How does a binder grip a surface where an exposed leucine and a cysteine sit among threonine, asparagine and bare backbone groups? Nonpolar atoms favor being covered, while polar ones need new hydrogen-bond partners once water is displaced. That is the problem facing a nanobody against this thioredoxin domain-containing protein from Bacillales. All structures and binding changes here come from computer prediction, with nothing measured in the lab.

Target sequence: MKEWSKEDINEVLKKEGVTVLYFYTPLCGTCQVAGKMISIVEHLVDEIPFGKADLNYFPKLAEYFSIESVPCLLIIKDGQVYEKVYAFKSVPDLLTLIQKYIND

Starting nanobody: EVQLVESGGGLVQPGGSLTLSCAASGSVFDINEDAWYRQAPGKKRELVAGISSGGIIYYMDSVKGRFTISRDNAKNSVYLQMNSLRAEDTAVYYCAAAKKRGGFNKAYWGQGTLVTVSS

A model of the two together, with the target as the first chain:
């Protein structure tokens, strides 16, 4: 999963289509588990962009997206946030959720 | 270099409270995340709580509502208020700090403070 800069994230917000944006922090141990799960889903859904960002460098984006904790996954479609996920139950559940927005 | 020193551990009865402190010294200017980890005997080290540079706080599920992390930037100190302690909270508690992006190897760790919850 590619690490995104501020510029990368700003470009995603302007584009059409579905994007997955994952926020983590280096000291967040549960983020490592979530990150591995999301990377598996990325390989299964290779038609949309997936990116990750260290929330420590994006306090204004955390406020803008109303991020309350990490790990946090956003599903963005046409520049709008449709899902904000804090609980990472399984690869199949996450895959199904993402595919809902791709097919829509 | 950053040096982290934990304090406040000890023996406490179930249902009791303790406050852990972590004092940072050295090159502390750009510390941008702090966390508490713990390690019980025979178990892997696990995240307890963390606080980002923007003040986003996260907890492991088993401590939510019982533990509170806070940070005093003027004192370069991070605290863990532990309430309603249980026997399963018995562990060595470690303070961690990170300074910059791209450096997972840039985490700094204290030596730990022992918390024992026993009758």
């Amino acid at each position: 999963m590619k690490e995104w800069s501020k510029e990368d994230i700003n470009e995603v917000l302007k584009k059409e289509g579905v994007t997955v944006l994952y926020f983590y922090t280096p000291l967040c141990g549960t983020c490592q588990v979530a990150g591995k799960m999301i990377s598996i889903v990325e390989h299964l859904v290779d038609e949309i962009p997936f990116g990750k960002a260290d929330l420590n460098y994006f306090p204004k984006l955390a406020e803008y997206f109303s991020i309350e904790s990490v790990p946090c996954l956003l599903i963005i479609k046409d520049g709008q946030v449709y899902e904000k996920v804090y609980a990472f139950k399984s690869v199949p559940d996450l895959l199904t959720l993402i595919q809902k927005y791709i097919n829509d | 270099e950053v040096q982290l020193v934990e304090s406040g551990g000890g023996l406490v009865q179930p249902g009791g409270s303790l406050t852990l402190s972590c004092a940072a010294s050295g090159s502390v200017f750009d510390i941008n995340e702090d966390a508490w980890y713990r390690q019980a005997p025979g178990k892997k080290r696990e995240l307890v709580a963390g606080i980002s540079s923007g003040g986003i706080i996260y907890y492991m599920d088993s401590v939510k509502g019982r533990f509170t992390i806070s940070r005093d930037n003027a004192k370069n100190s991070v605290y863990l208020q532990m309430n309603s302690l249980r026997a399963e909270d018995t562990a060595v508690y470690y303070c961690a700090a990170a300074k910059k992006r791209g450096g997972f190897n840039k985490a700094y760790w204290g030596q730990g403070t022992l918390v024992t919850v026993s009758s």

Numbering runs sequentially along each chain, without an antibody scheme. At the start, binder Ala35, Ala96 and Ala98 surround target Leu27. Binder Glu33 hydrogen-bonds to target Thr25, Asn56 and the Leu27 backbone, while binder Ile56 and Tyr58 cover neighboring surface. Each variant is made from, and compared with, the best design so far, called the parent sequence.

What happens when the binder takes three swaps: aspartate 34 to tryptophan, alanine 96 to phenylalanine and arginine 101 to valine?

Prediction: Computed binding goes down. In the parent sequence, Ala96 in CDR3 rests against target Leu27, which Asp34 in CDR1 only grazes, and binder Arg101 brushes target Tyr57. The variant cannot be placed confidently. Bulky rings may crowd the leucine, but no single swap can be blamed.

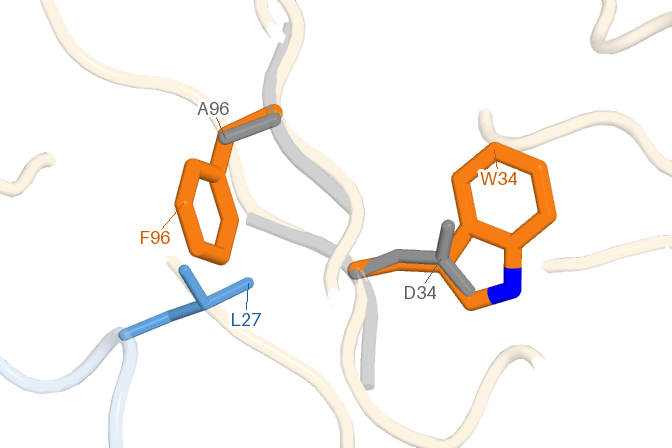
Alanine 96 to phenylalanine and aspartate 34 to tryptophan are overlaid on the parent pose, with old side chains gray, new ones orange and target Leu27 blue. Only one of the repeated predictions is pictured each time, with dashes for its possible hydrogen bonds; the description keeps to bonds found in a majority of the models.

How does the binder respond to glycine 103 to serine, in CDR3?

Prediction: The swap is expected to hurt. Gly103 has no lasting contact with the target, so contacts do not explain why the variant lacks a reliable pose. The loop may need a backbone shape that glycine adopts more easily.

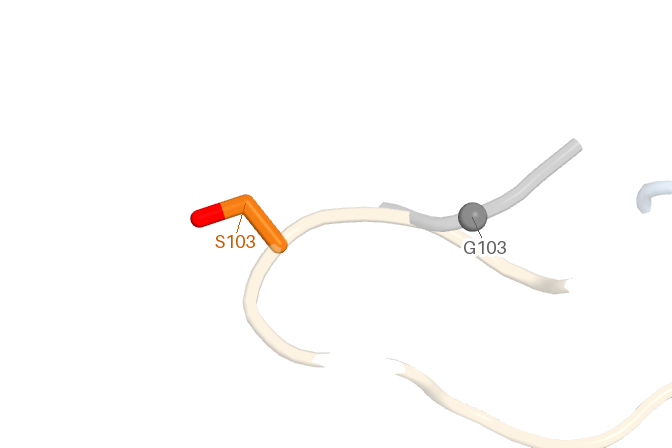
Glycine 103 to serine is shown on the parent pose, with no target residue near enough to draw.

What follows from tyrosine 58 to serine, in the binder's CDR2?

Prediction: By the model, this variant is less likely to bind. Tyr58 hydrogen-bonds to target Thr25 and lies against target Cys28 and Val70. With serine, the placement becomes uncertain. Serine keeps a hydroxyl, but probably lacks the reach and the surface to replace the ring.

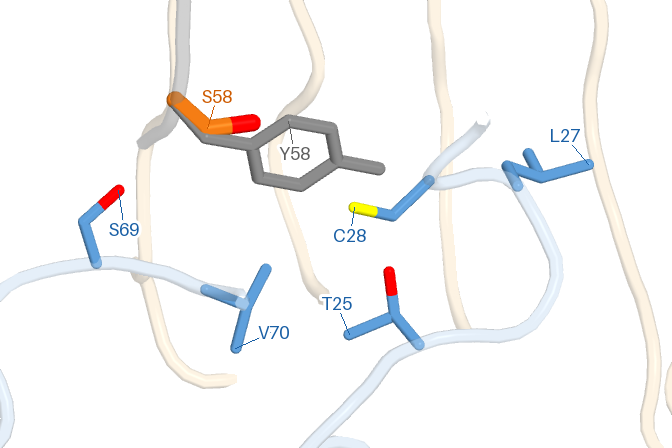
Tyrosine 58 to serine is overlaid on the parent pose beside target Thr25, Cys28 and Val70.

What does asparagine 105 to tyrosine do in CDR3?

Prediction: Computed binding falls. Asn105 makes no persistent contact in this parent sequence, and the tyrosine variant finds no dependable pose. No lost contact accounts for the result.

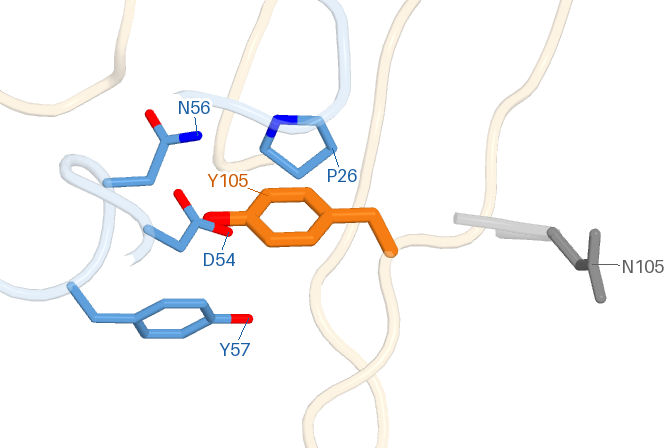
Asparagine 105 to tyrosine appears on the parent pose near target Pro26, Asp54 and Tyr57.

How does alanine 107 to aspartate, in CDR3, affect the design?

Prediction: Computed binding goes up sharply, and this variant becomes the parent sequence. Both side chains only graze target Leu27, so direct contacts do not explain the gain. Elsewhere in CDR3, Lys100 and Asn105 now engage the target, which suggests that aspartate may influence how the loop sits.

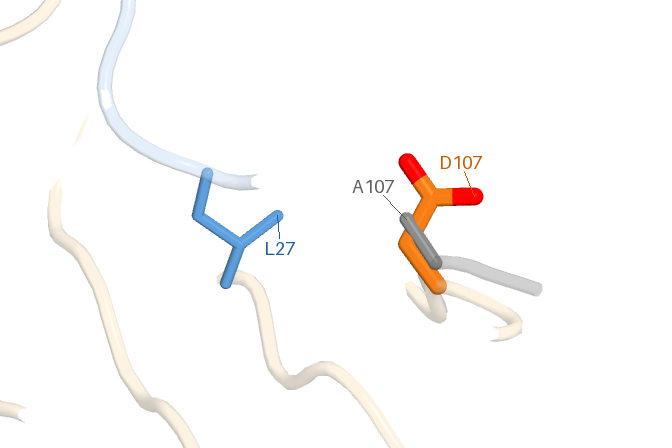
Alanine 107 to aspartate is shown beside target Leu27.

With Asp107 in the binder, what does asparagine 105 to tyrosine do?

Prediction: It is expected to hurt badly. Asn105 now sits against target Pro26 and hydrogen-bonds to target Asp54 and Tyr57, whereas the variant has no convincing placement. A ring probably fits poorly where the compact amide sits. Since tyrosine also fares worse without these bonds to lose, bulk is a plausible common cause.

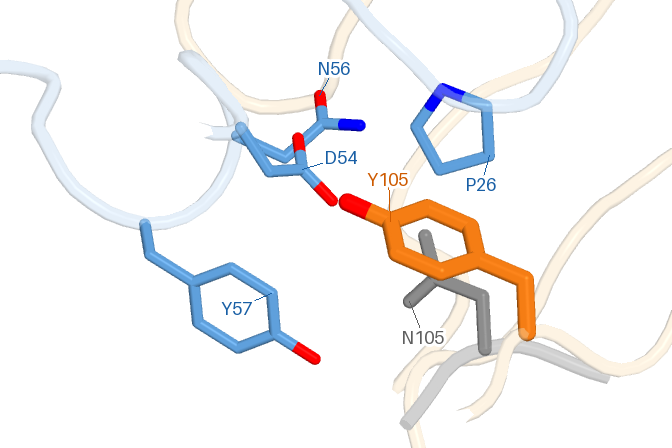
Asparagine 105 to tyrosine is laid onto the parent pose among target Pro26, Asp54, Asn56 and Tyr57.

What comes of combining aspartate 34 to asparagine, serine 53 to arginine and aspartate 107 to glycine in the binder?

Prediction: The model finds this variant far less likely to bind. Both aspartates lightly touch target Leu27, and Ser53 in CDR2 now just brushes target Asn56. The variant's pose is unresolved. Losing Asp107 may matter, as may the long arginine, but their effects cannot be separated.

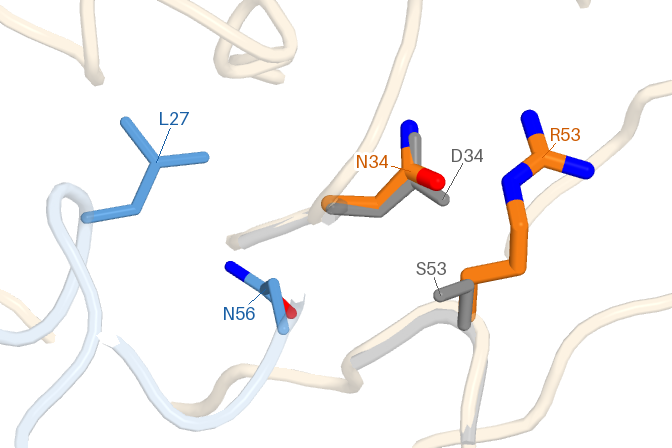
Serine 53 to arginine and aspartate 34 to asparagine appear on the parent pose with target Leu27 and Asn56.

How does the binder fare with aspartate 30 to asparagine, lysine 100 to arginine and asparagine 105 to tyrosine?

Prediction: Computed binding drops steeply. Asp30 in CDR1 has no stable contact, Lys100 leans on target Tyr57, and binder Asn105 bonds to target Asp54 and Tyr57. No trustworthy pose remains. The tyrosine swap alone causes a large predicted loss, so this says little about the other two.

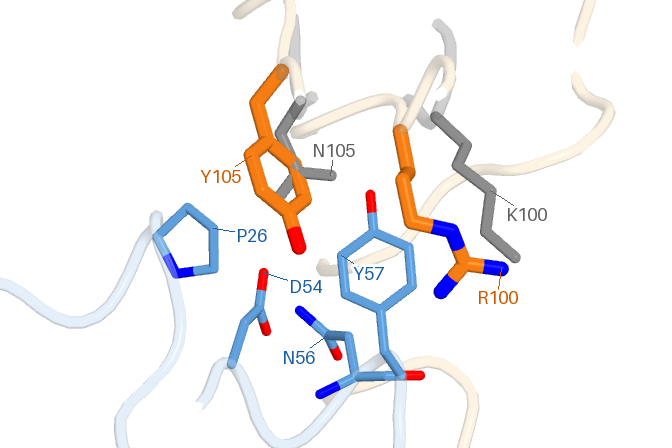
Asparagine 105 to tyrosine and lysine 100 to arginine are overlaid on the parent pose near target Pro26, Asp54 and Tyr57.

What if the binder carries glutamate 33 to alanine, isoleucine 57 to tyrosine and aspartate 107 to histidine?

Prediction: The combination is expected to hurt greatly. Alanine cannot reproduce the hydrogen bonds from Glu33, in CDR1, to target Thr25, Asn56 and the Leu27 backbone. Binder Ile57 bonds through its backbone to target Ser69, and binder Asp107 skims target Leu27. With the variant's placement uncertain, any of the swaps could contribute.

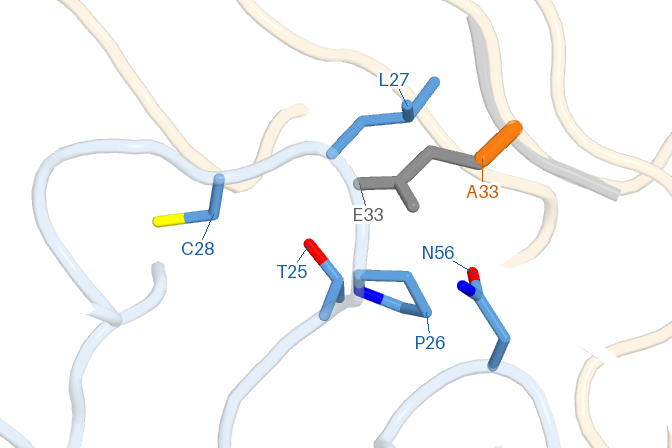
Glutamate 33 to alanine is shown on the parent pose with target Thr25, Leu27 and Asn56.

What is the effect of alanine 98 to glutamine, in CDR3?

Prediction: Binding becomes much less likely, by the model. The methyl group of Ala98 nestles against target Leu27, and the glutamine variant cannot be reliably positioned. A longer, polar side chain probably takes up room that the leucine needs.

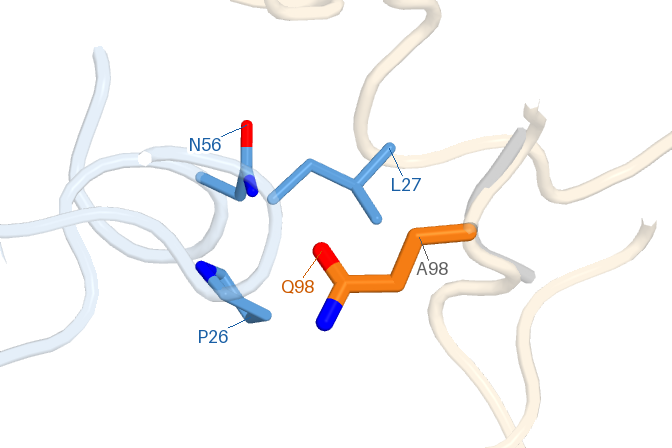
Alanine 98 to glutamine appears on the parent pose beside target Pro26, Leu27 and Asn56.

How does the binder respond to tyrosine 58 to glutamate?

Prediction: Computed binding goes far down. The parent's ring covers target Cys28 and Val70 while bonding to Thr25, and the variant has no clear pose. Glutamate can accept hydrogen bonds, but burying its charge against nonpolar surface is probably costly.

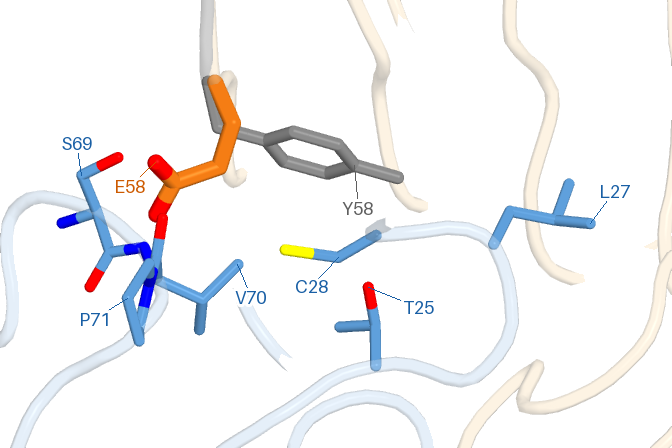
Tyrosine 58 to glutamate is laid onto the parent pose near target Thr25, Cys28 and Val70.

What about tyrosine 58 to glutamine in the binder?

Prediction: This swap is also expected to hurt severely. No credible pose replaces the tyrosine's contacts with target Thr25, Cys28 and Val70. Glutamine is neutral, so charge cannot be the whole explanation. Serine, glutamate and glutamine all lack the ring, which points to aromatic shape and reach as the likely need.

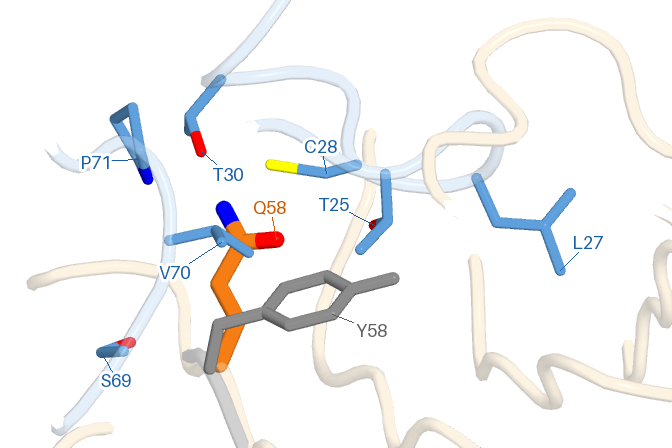
Tyrosine 58 to glutamine is shown on the parent pose with target Thr25, Cys28, Ser69 and Val70.

What happens when the binder combines isoleucine 57 to threonine, phenylalanine 104 to leucine and asparagine 105 to serine?

Prediction: The variant is more likely to bind, by the model, and all three swaps join Asp107 in the parent sequence. Thr57 in CDR2 keeps the backbone hydrogen bond to target Ser69, which needs no particular side chain. In CDR3, Leu104 loses phenylalanine's faint touch on target Tyr57, and Ser105 stays against target Pro26 but gives up the bonds to target Asp54 and Tyr57. Binder Ser53 gains packing against target Asn56. No one swap can take the credit, but the lost hydrogen bonds appear dispensable here.

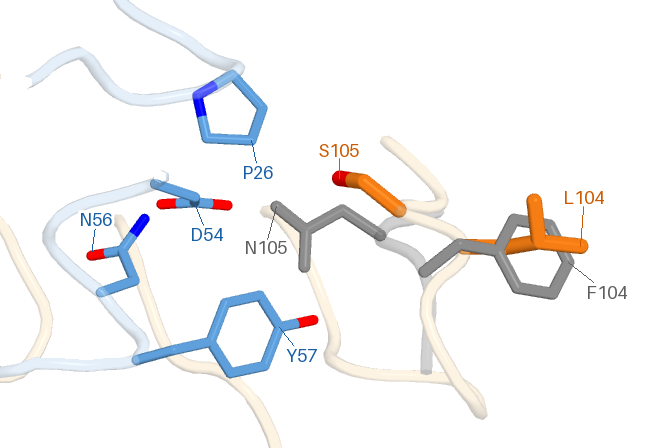
Asparagine 105 to serine and phenylalanine 104 to leucine are shown near target Pro26, Asp54, Asn56 and Tyr57.

What does serine 105 to tyrosine do to this binder?

Prediction: Computed binding falls sharply. Ser105 fits against target Pro26, while the tyrosine variant has no settled pose. Tyrosine here fares worse in each parent sequence, suggesting that the position suits a compact residue.

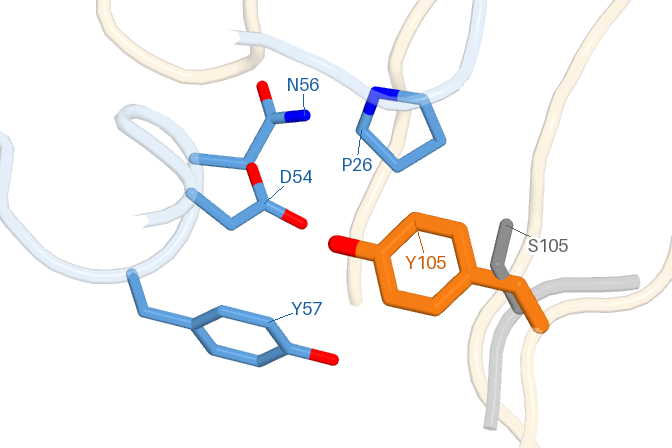
Serine 105 to tyrosine is overlaid on the parent pose beside target Pro26, Asp54 and Tyr57.

How do serine 52 to threonine, tyrosine 58 to isoleucine and alanine 98 to isoleucine affect the binder?

Prediction: Together they are expected to hurt a great deal. In the parent sequence, Ser52 grazes target Thr25 and Asn56, binder Tyr58 bonds to target Thr25 and covers Cys28 and Val70, and binder Ala98 meets target Leu27. The variant cannot be placed with confidence. Losing the ring and crowding the leucine are both plausible causes, though neither is isolated.

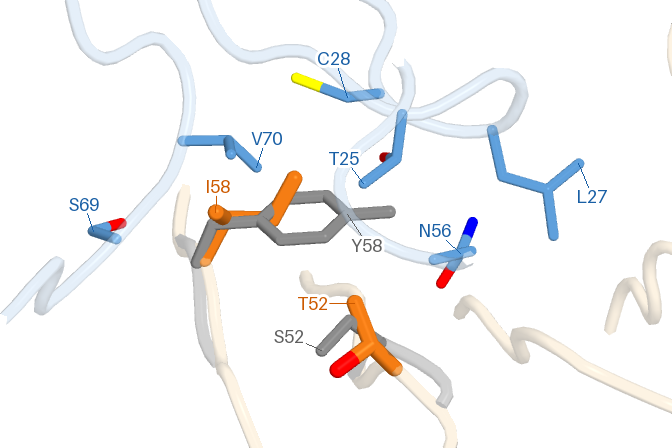
Tyrosine 58 to isoleucine and serine 52 to threonine appear on the parent pose with target Thr25, Cys28, Asn56 and Val70.

What follows from aspartate 107 to tyrosine in the binder?

Prediction: By the model, the variant is far less likely to bind. Asp107 now rests against target Leu27, and tyrosine reaches both Leu27 and target Pro26. These contacts do not explain the loss, and they show that touching more of the target need not improve a design.

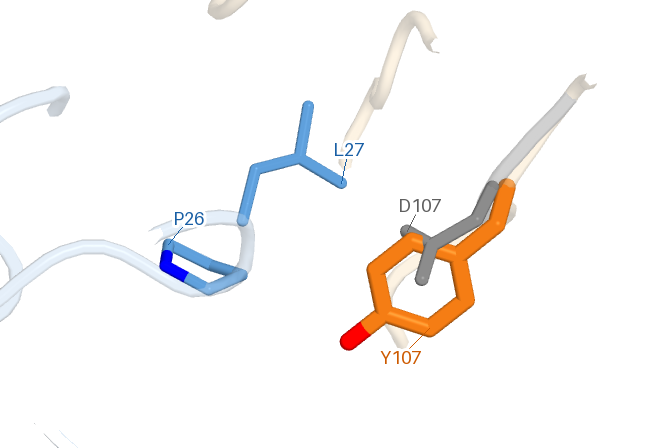
Aspartate 107 to tyrosine is shown beside target Pro26 and Leu27.

What is the effect of isoleucine 56 to threonine, in the binder's CDR2?

Prediction: Computed binding goes down steeply. Ile56 lies against target Leu55, Ile67 and Ser69, and with threonine the pose becomes doubtful. Threonine is similarly branched but smaller and more polar, so it probably covers this largely nonpolar patch poorly.

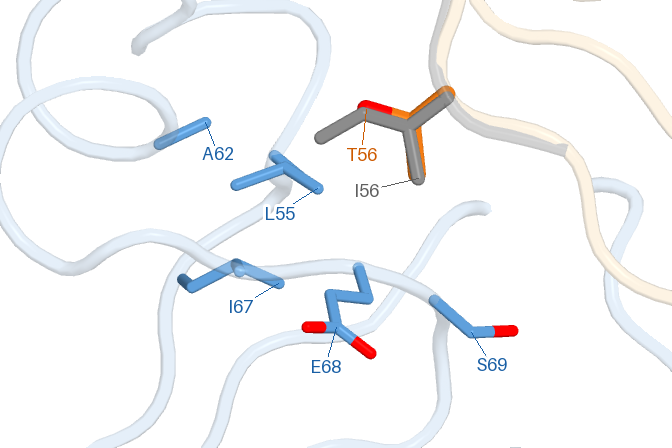
Isoleucine 56 to threonine is laid onto the parent pose near target Leu55, Ile67 and Ser69.

How does the binder fare with serine 52 to asparagine, in CDR2?

Prediction: The swap is expected to hurt badly. Ser52 makes only glancing contact with target Thr25 and Asn56, yet the variant has no reliable placement. A larger side chain may disturb the hydrogen bonds that binder Glu33 makes to those same residues.

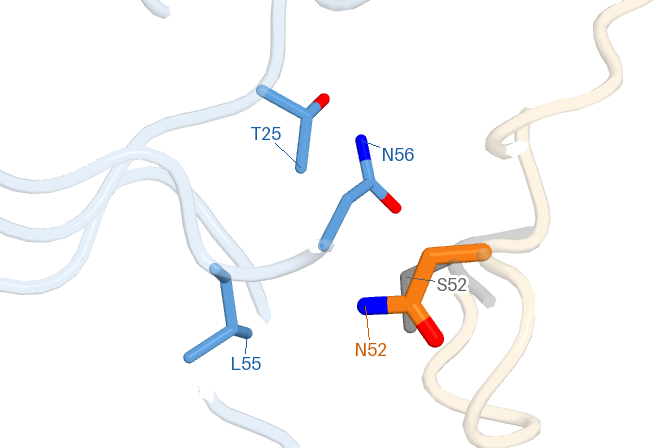
Serine 52 to asparagine appears on the parent pose with target Thr25, Leu55 and Asn56.

What comes of glutamate 33 to arginine, alanine 97 to glycine and glycine 103 to leucine in the binder?

Prediction: The model makes binding much less likely. Glu33 bonds to target Thr25, Asn56 and the Leu27 backbone, while in CDR3 Ala97 just skims that leucine and Gly103 has no lasting contact. The variant's pose is unresolved. Arginine replaces a hydrogen-bond acceptor with a longer, positive donor, a likely mismatch, although the loop swaps may also contribute.

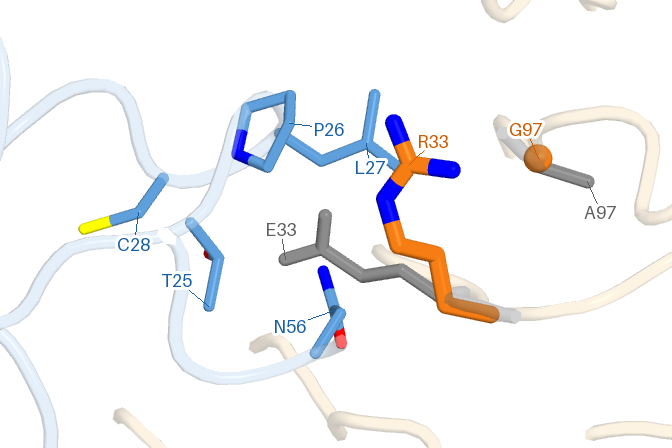
Glutamate 33 to arginine and alanine 97 to glycine are overlaid on the parent pose near target Thr25, Leu27 and Asn56.

The best design overall carries isoleucine 57 to threonine, phenylalanine 104 to leucine, asparagine 105 to serine and alanine 107 to aspartate. By the model it is far more likely to bind than the starting nanobody, though its interface is predicted with only moderate confidence.

Final nanobody: EVQLVESGGGLVQPGGSLTLSCAASGSVFDINEDAWYRQAPGKKRELVAGISSGGITYYMDSVKGRFTISRDNAKNSVYLQMNSLRAEDTAVYYCAAAKKRGGLSKDYWGQGTLVTVSS

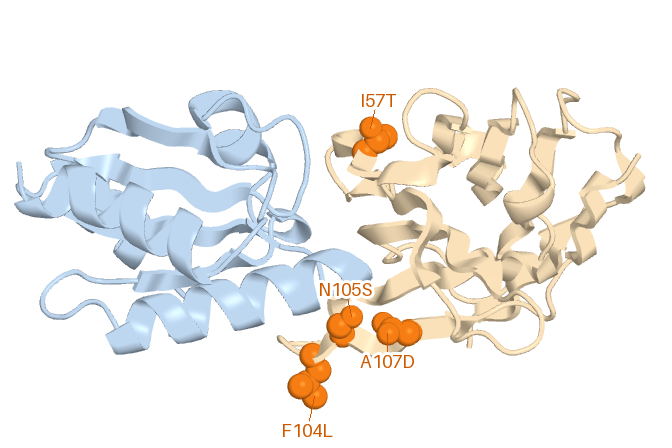
The final complex shows the target in pale blue and the binder in pale orange, with side chains that differ from the start as orange spheres.

The predictions favor a binder that makes room for target Leu27 and satisfies the polar groups around it. Small binder residues, Ala35, Ala96 and Ala98, cradle the leucine, while Glu33 offers acceptors to the target's Thr25, Asn56 and backbone. Of these, only Ala98 is tested alone. Binder Asn32 and Ser53 also meet target Asn56. In the unvaried framework, Tyr37 bonds to the target backbone at Leu27 and Gly29, and binder Leu47 covers target Cys28.

In CDR2, the predictions favor a small serine at 52, a hydrophobic isoleucine at 56 and tyrosine's ring and hydroxyl at 58. In CDR3, they favor glycine at 103, a compact residue at 105 and aspartate at 107, though the reason for that aspartate remains unclear. They argue against enlarging binder positions 52 or 98, putting a smaller polar residue at 56, removing the ring at 58, or placing tyrosine at 105 or 107.